Engineer: The site's most distinctive residue is a tryptophan, paired with another in a loop of our target, an L,D-transpeptidase from Bacillota.

The target sequence is: MGHISIDIPSRTLVFVYAGRTYGPYPVGLGKPSTPTPAGHWKVIEKDPNPWWEVLGSRWMGLDVPWGRYGIHGTNAPWSVGRYISNGCIRMYNHDVETIYPLVVLETPVDIVGSYPVSRYARIAR

The starting minibinder is: DDLSENGEFSADSLQEAQQAIGDSANEAPLEDFLKQKGFPPKARKKMKKIYKIYMAVPPKNKDSPEAAKAQRKAQRILKKLRKMIQ

Computed backbone of the complex, before any changes:
Amino acid sequence: MGHISIDIPSRTLVFVYAGRTYGPYPVGLGKPSTPTPAGHWKVIEKDPNPWWEVLGSRWMGLDVPWGRYGIHGTNAPWSVGRYISNGCIRMYNHDVETIYPLVVLETPVDIVGSYPVSRYARIAR
Amino acid sequence: DDLSENGEFSADSLQEAQQAIGDSANEAPLEDFLKQKGFPPKARKKMKKIYKIYMAVPPKNKDSPEAAKAQRKAQRILKKLRKMIQ
Repeated sequence: MGHISIDIPSRTLVFVYAGRTYGPYPVGLGKPSTPTPAGHWKVIEKDPNPWWEVLGSRWMGLDVPWGRYGIHGTNAPWSVGRYISNGCIRMYNHDVETIYPLVVLETPVDIVGSYPVSRYARIAR
Repeated sequence: DDLSENGEFSADSLQEAQQAIGDSANEAPLEDFLKQKGFPPKARKKMKKIYKIYMAVPPKNKDSPEAAKAQRKAQRILKKLRKMIQ
């Protein structure tokens, strides 16, 4: 069983499986007003060919209790690497296709870090 | 990026709304997005109908007759939305 780590500040996903590191891959994340939920989640759904084309080539749903969040591909690749979604994690299709066969149900997904403060300098501690 | 200032229902904002359907975990963020993009009430109702169609199809049934019917329904509604822009 592998482990997925998503870092909100860098907008990257890393998958570690059988001692091998996949990534870091760039990801599209939610806008600050509709954030990707930080926390310790797990994969509870997989779809190798989602019927809705905007999800791209793969869907992996998470056990976030207040909504249907997931890691998925995209038909808008220019959105990868930006805070642009309504909360889901967008990957390039070739990246999600690389890890999808190795990710199993119950794979841990840790989404860590905080959204950066847009337009403001970081507040000293 | 903050897109709250572009309040025009257009081909570009319809493209963005389709992406928002796919990555909205529930209906509230979608409705807020549609209002900010200047979608008129009838267009927002149609987009929410598409969202509900998407959410009703389980992932495991993607190759089913139900999924194919849902895809056709969603495409028909999108066609109507495109005509509303023109």

How does it sit?

Analyst: Binder helices 3 and 4 lie against target Trp51 and Trp52, while Asp23 in helix 1 forms a salt bridge with target Arg90. Every structure and effect here comes from a computed model of the interface, with nothing measured. Swaps are always in the binder, and each trial is compared with the best design so far, the reference.

Engineer: What does Gln71Lys do in helix 4?

Analyst: It is predicted to be advantageous and becomes the reference. Both residues pack against target Trp51. Lysine's long, positively charged side chain may suit an aromatic ring better, though the contacts show no difference.

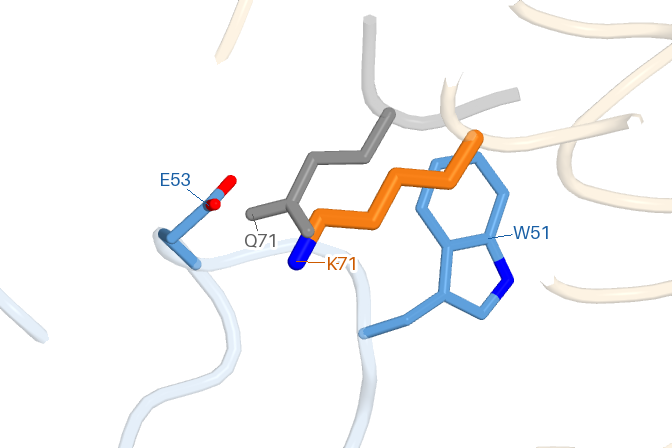
Gln71Lys near target Trp51 and Glu53, with the old side chain gray, the new one orange and target residues blue. Each close-up shows one of several predicted models, with close polar atoms joined by dashes; the text follows the consensus of the predictions, so the two can differ.

Engineer: What about Phe33His/Tyr54Lys/Met55Glu/Lys71Tyr?

Analyst: That scores below the reference, and the model cannot place it reliably. In the reference, binder Tyr54 covers target Trp51, Trp52 and Leu55, and Met55 rests on target Arg68. Putting charges at these hydrophobic contacts may be costly, but no swap is isolated.

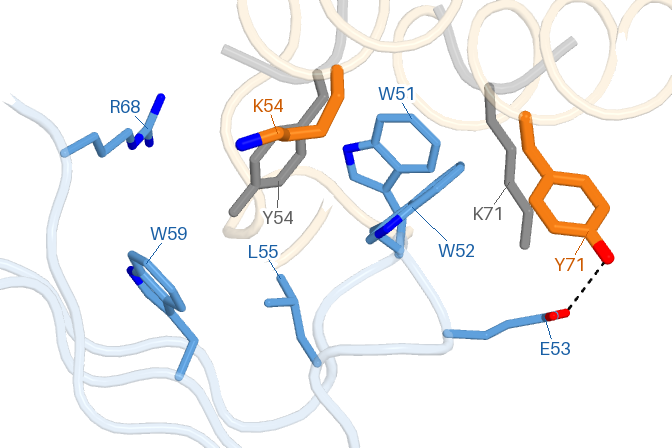
Tyr54Lys and Lys71Tyr near target Trp51, Trp52, Leu55 and Arg68.

Engineer: And Asp23Lys/Leu78Ile?

Analyst: The pair is predicted to be severely damaging, and its placement is uncertain. Binder Leu78 only grazes target Trp52, whereas Asp23 pairs with target Arg90 and nestles against Ser85 and Cys88. I suspect the charge reversal, which would bring lysine up to an arginine.

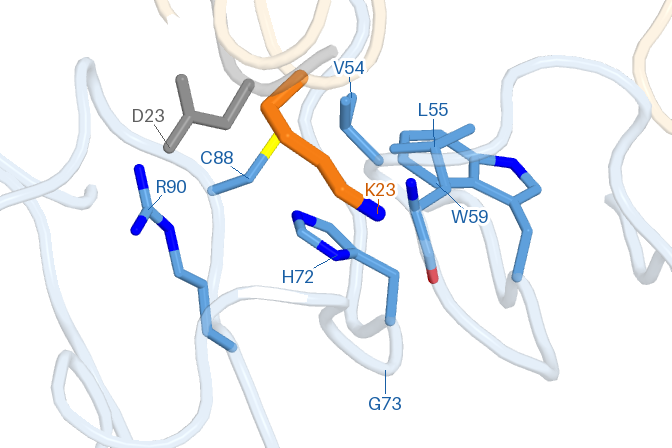
Asp23Lys, overlaid on the reference pose, near target His72, Cys88 and Arg90.

Engineer: How does Gln18Met/Glu31Asp/Lys71Gln fare?

Analyst: It falls below the reference, without a dependable pose. Binder Gln18 had packed on target Trp52 and made a backbone hydrogen bond to it, while Glu31 had no lasting contact. Undoing the helpful lysine at 71 plausibly contributes.

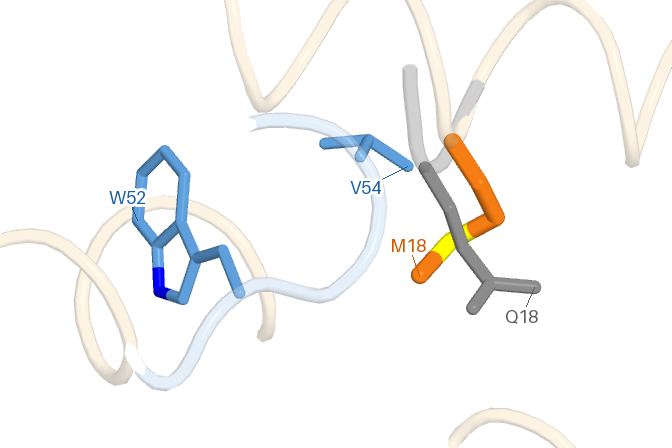
Gln18Met beside target Trp52 and Val54.

Engineer: What happens with Tyr54Val/Pro58Ser?

Analyst: It scores above the reference, so both swaps stay. In helix 3, the smaller valine keeps target Trp51 and Trp52 but gives up Leu55. Ser58, in the following loop, brushes target Glu45. Binder Ile53 now reaches target Trp51, and Lys62 gains a salt bridge with target Asp47. Less bulk and a freer loop may let this region settle differently.

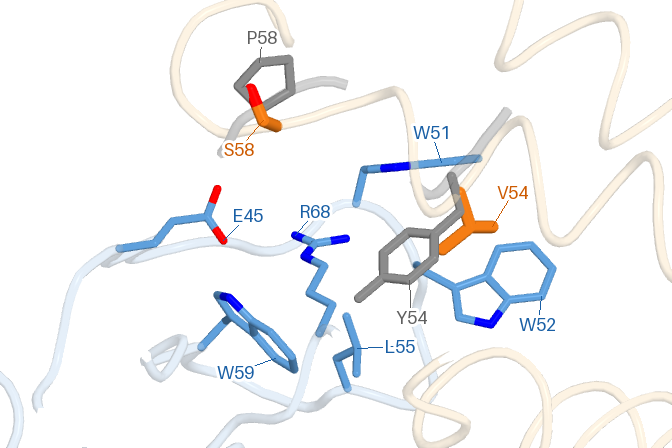
Tyr54Val and Pro58Ser near target Glu45, Trp51, Trp52 and Leu55.

Engineer: What do you make of Asp23Gln/Ile53Leu?

Analyst: This scores far below the reference and has no trustworthy pose. Binder Asp23 had hydrogen bonded to the backbone of target Asn86, Gly87 and Cys88. Glutamine is longer and neutral, so it might disturb that fit and cannot keep the Arg90 salt bridge. The swap at 53, against target Trp51, could also matter.

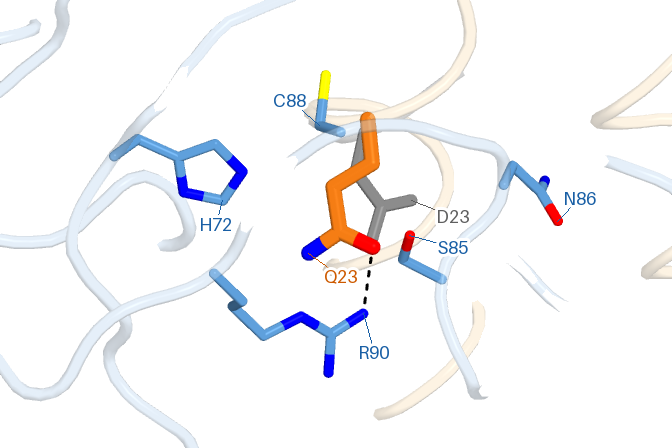
Asp23Gln near target Ser85, Asn86, Cys88 and Arg90.

Engineer: And Phe33Tyr/Lys71Tyr?

Analyst: They are predicted to be strongly damaging. Tyr71 still packs on target Trp51, and Tyr33 only skims target Lys31 and Asn86. Binder Gln19 gains contact with target Ala76, while Gln18 loses its backbone bond to Trp52. Those small shifts hardly explain so large a drop.

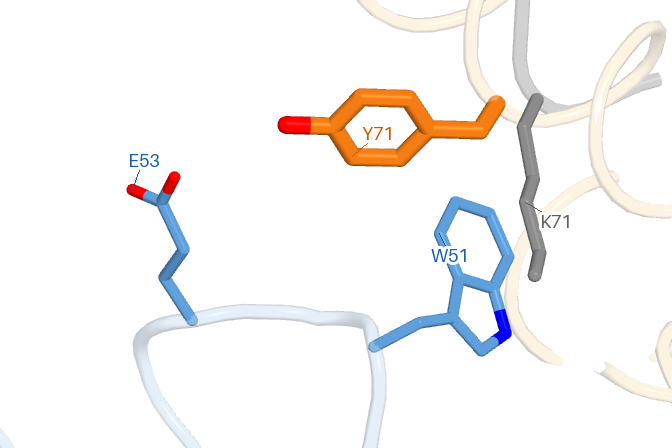
Lys71Tyr beside target Trp51 and Glu53.

Engineer: What about Asn61Pro alone?

Analyst: It lands far below the reference, with the binding position unresolved. Binder Asn61 had no persistent target contact, so contacts offer no explanation. Proline restricts the backbone and may distort the loop between helices 3 and 4.

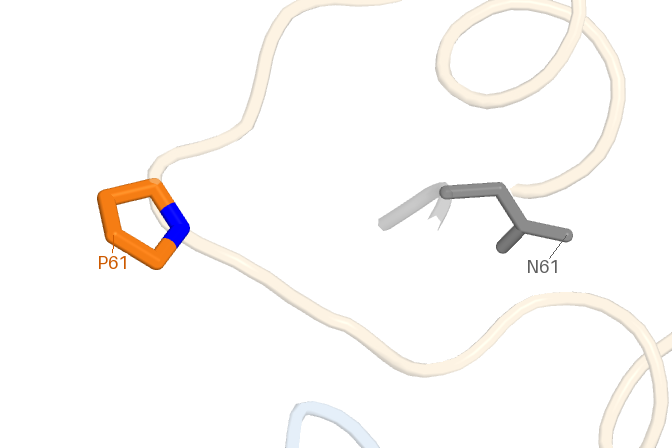
Asn61Pro overlaid on the reference pose, with no target residue close enough to draw.

Engineer: How about Ile53Val/Pro59Ile?

Analyst: Heavy damage is predicted, and no reliable pose emerges. Binder Ile53 had touched target Trp51, and Pro59 had lain against target Glu45 and Asp47. Valine shortens the reach to the ring, and isoleucine puts a branched hydrophobic group by acidic residues. Either could be responsible.

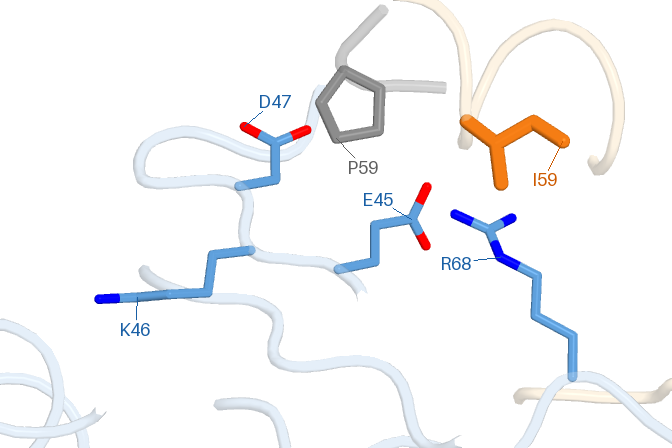
Pro59Ile, overlaid on the reference pose, near target Glu45, Lys46 and Asp47.

Engineer: What comes of Gln15Glu/Gln18Lys/Ala25Pro/Val57Thr?

Analyst: The set is predicted to be advantageous and is carried forward. Lys18 keeps its hold on target Trp52 and adds a salt bridge with target Glu53, although Glu15 brings a like charge near that same residue. Pro25 preserves alanine's packing on target Gly67, Arg68 and Tyr69 and its backbone bond with Arg68, perhaps with a stiffer loop. Thr57 stays on target Trp51 and adds a backbone hydrogen bond to Arg68. The credit belongs to the group.

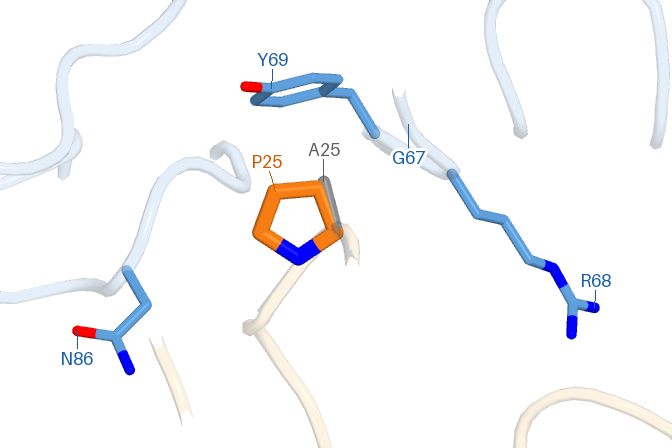
Ala25Pro beside target Gly67, Arg68, Tyr69 and Asn86.

Engineer: And Pro25Ala/Asn26Gly/Val54Phe/Lys71Gln?

Analyst: That scores far below the reference. Ala25 retains only target Tyr69, losing the backbone bond with Arg68, and Gly26 drops asparagine's hydrogen bond to the target Trp66 backbone. Phe54 trades target Trp51 for Leu55, while Gln71 remains on Trp51. Alanine held well at 25 earlier, so the neighbouring glycine may be loosening this loop.

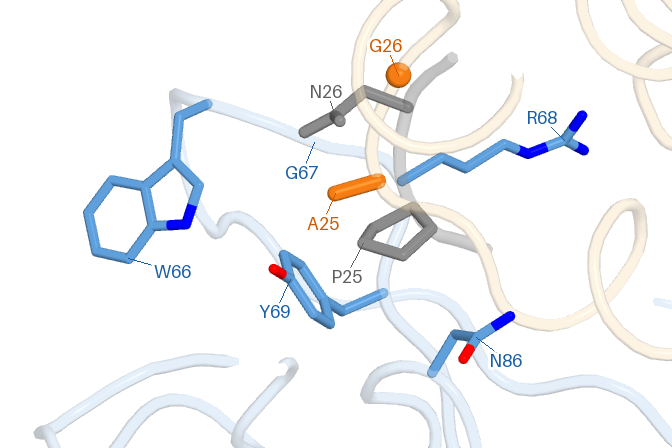
Pro25Ala and Asn26Gly near target Trp66, Gly67, Arg68 and Tyr69.

Engineer: What about Ile53Leu/Pro59Gly/Asn61Pro?

Analyst: This comes out above the reference and replaces it. Leu53 keeps target Trp51. Gly59 touches target Glu45 and Asp47 more lightly than proline did, and Pro61 brushes target Asp47, Pro48 and Asn49. Binder Ser58 gains hydrogen bonds to target Glu45 and Arg68, while Lys62 loses its salt bridge. Asn61Pro alone was predicted to be very damaging, so glycine may supply the flexibility needed to accommodate it. Leucine's presence here also points toward Asp23Gln as the trouble in that earlier pair.

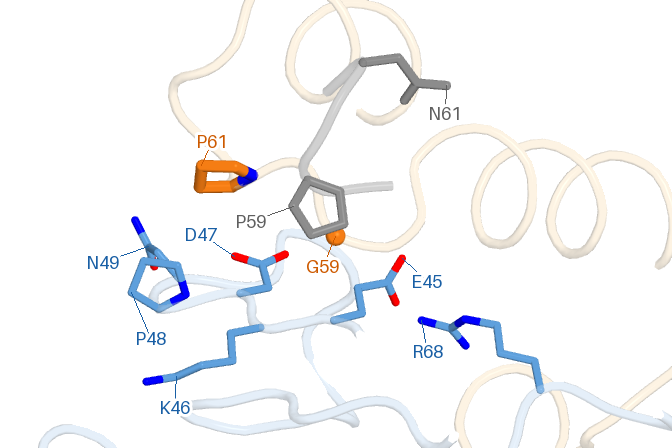
Pro59Gly and Asn61Pro near target Glu45, Asp47, Pro48 and Asn49.

Engineer: What does Ser24Ala/Asp32Asn do?

Analyst: It is predicted to be tolerated, about level with the reference, which stays. Alanine loses serine's hydrogen bond to target Asn86, and binder Pro25 and Pro29 slip off that residue. Asp23 gains a bond to it, possibly compensating. Position 32 has no stable contact either way.

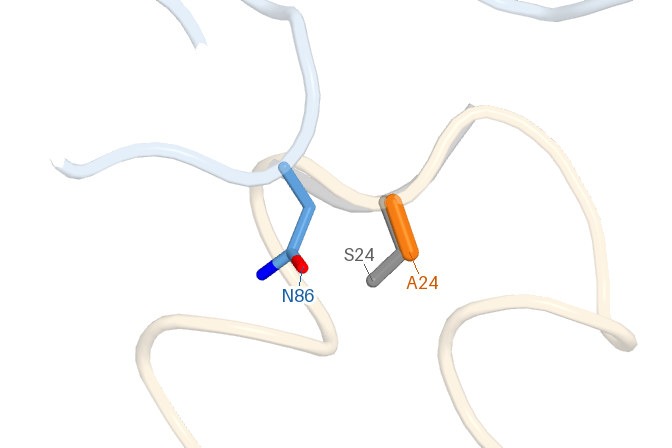
Ser24Ala beside target Asn86.

Engineer: And Ala74Arg/Leu78Tyr in helix 4?

Analyst: The prediction is severe damage, with no convincing placement. Binder Ala74 had packed against target Trp51, and Leu78 against target Trp52. Both replacements are larger and more polar, so they may crowd the rings.

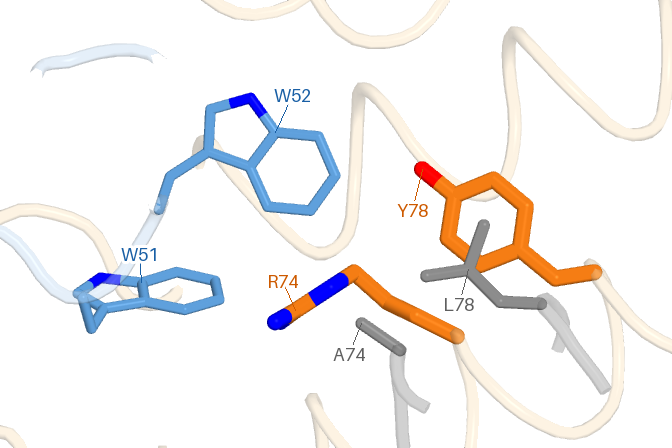
Ala74Arg and Leu78Tyr near target Trp51 and Trp52.

Engineer: How does Ala20Gly/Leu53Phe/Ala67Val fare?

Analyst: It drops far below the reference, and its pose is unreliable. Binder Leu53 and Ala67 both sat against target Trp51, where extra bulk may not fit. Ala20 only grazed target Asn86, but glycine could also destabilize helix 1.

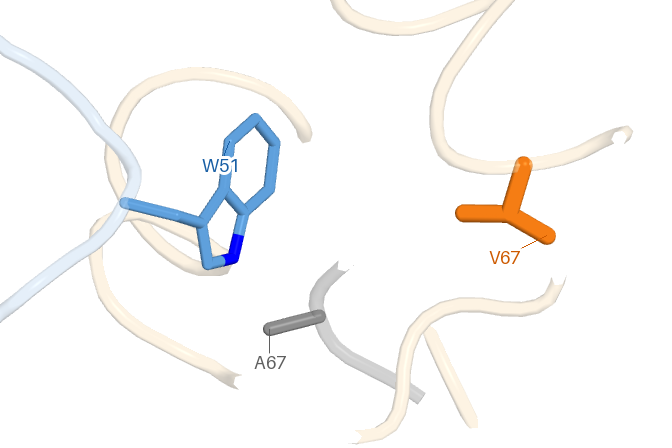
Ala67Val, overlaid on the reference pose, beside target Trp51.

Engineer: What about Ser24Ala/Gln36Glu/Met47Leu?

Analyst: It scores about the same as the reference and is not kept. Ala24 again loses the bond to target Asn86 as binder Asp23 gains one, though Asp23 also loses its backbone bond with target Gly87. Positions 36 and 47 make no sustained target contact before or after.

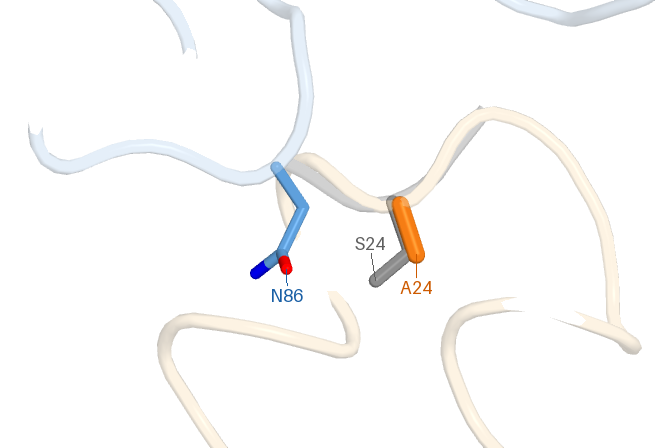
Ser24Ala next to target Asn86.

Engineer: Which design is best overall?

Analyst: The one carrying Gln15Glu/Gln18Lys/Ala25Pro/Ile53Leu/Tyr54Val/Val57Thr/Pro58Ser/Pro59Gly/Asn61Pro/Gln71Lys. It scores far above the start, with a confidently predicted interface.

Its sequence is: DDLSENGEFSADSLEEAKQAIGDSPNEAPLEDFLKQKGFPPKARKKMKKIYKLVMATSGKPKDSPEAAKAKRKAQRILKKLRKMIQ

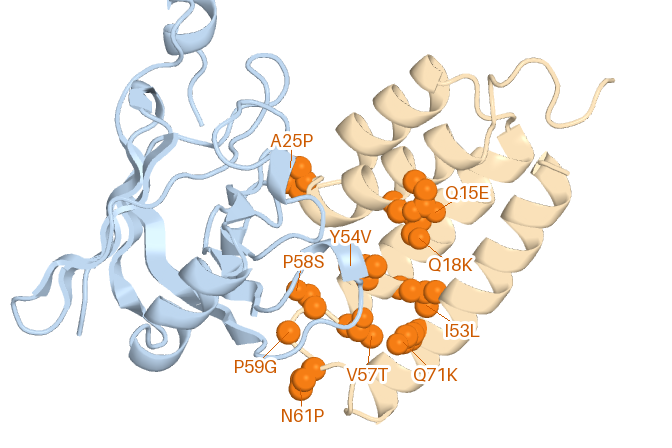
The final complex, with the target pale blue, the binder pale orange and side chains that differ from the start as orange spheres.

Engineer: So what does this target want from a binder?

Analyst: The predictions favor close packing around target Trp51 and Trp52. The binder supplies moderate aliphatic side chains at Ile21, Ile50, Leu53, Val54 and Leu78, small alanines at 67, 70 and 74, and lysine at 71, the only gain traced to a single swap.

They also favor a short acidic residue at binder position 23, facing target Arg90, and a loop with Pro25 and Asn26 that holds target Trp66 through Tyr69. Binder Lys18 complements target Glu53, and Ser58 offers a small polar group to target Glu45 and Arg68. The hydroxyl of binder Ser24 appears dispensable.

Although most evidence comes from combined swaps, the predictions argue against removing the binder's charge at 23, crowding the target tryptophans with larger side chains, or adding proline at binder position 61 without accompanying changes such as Gly59 and Leu53.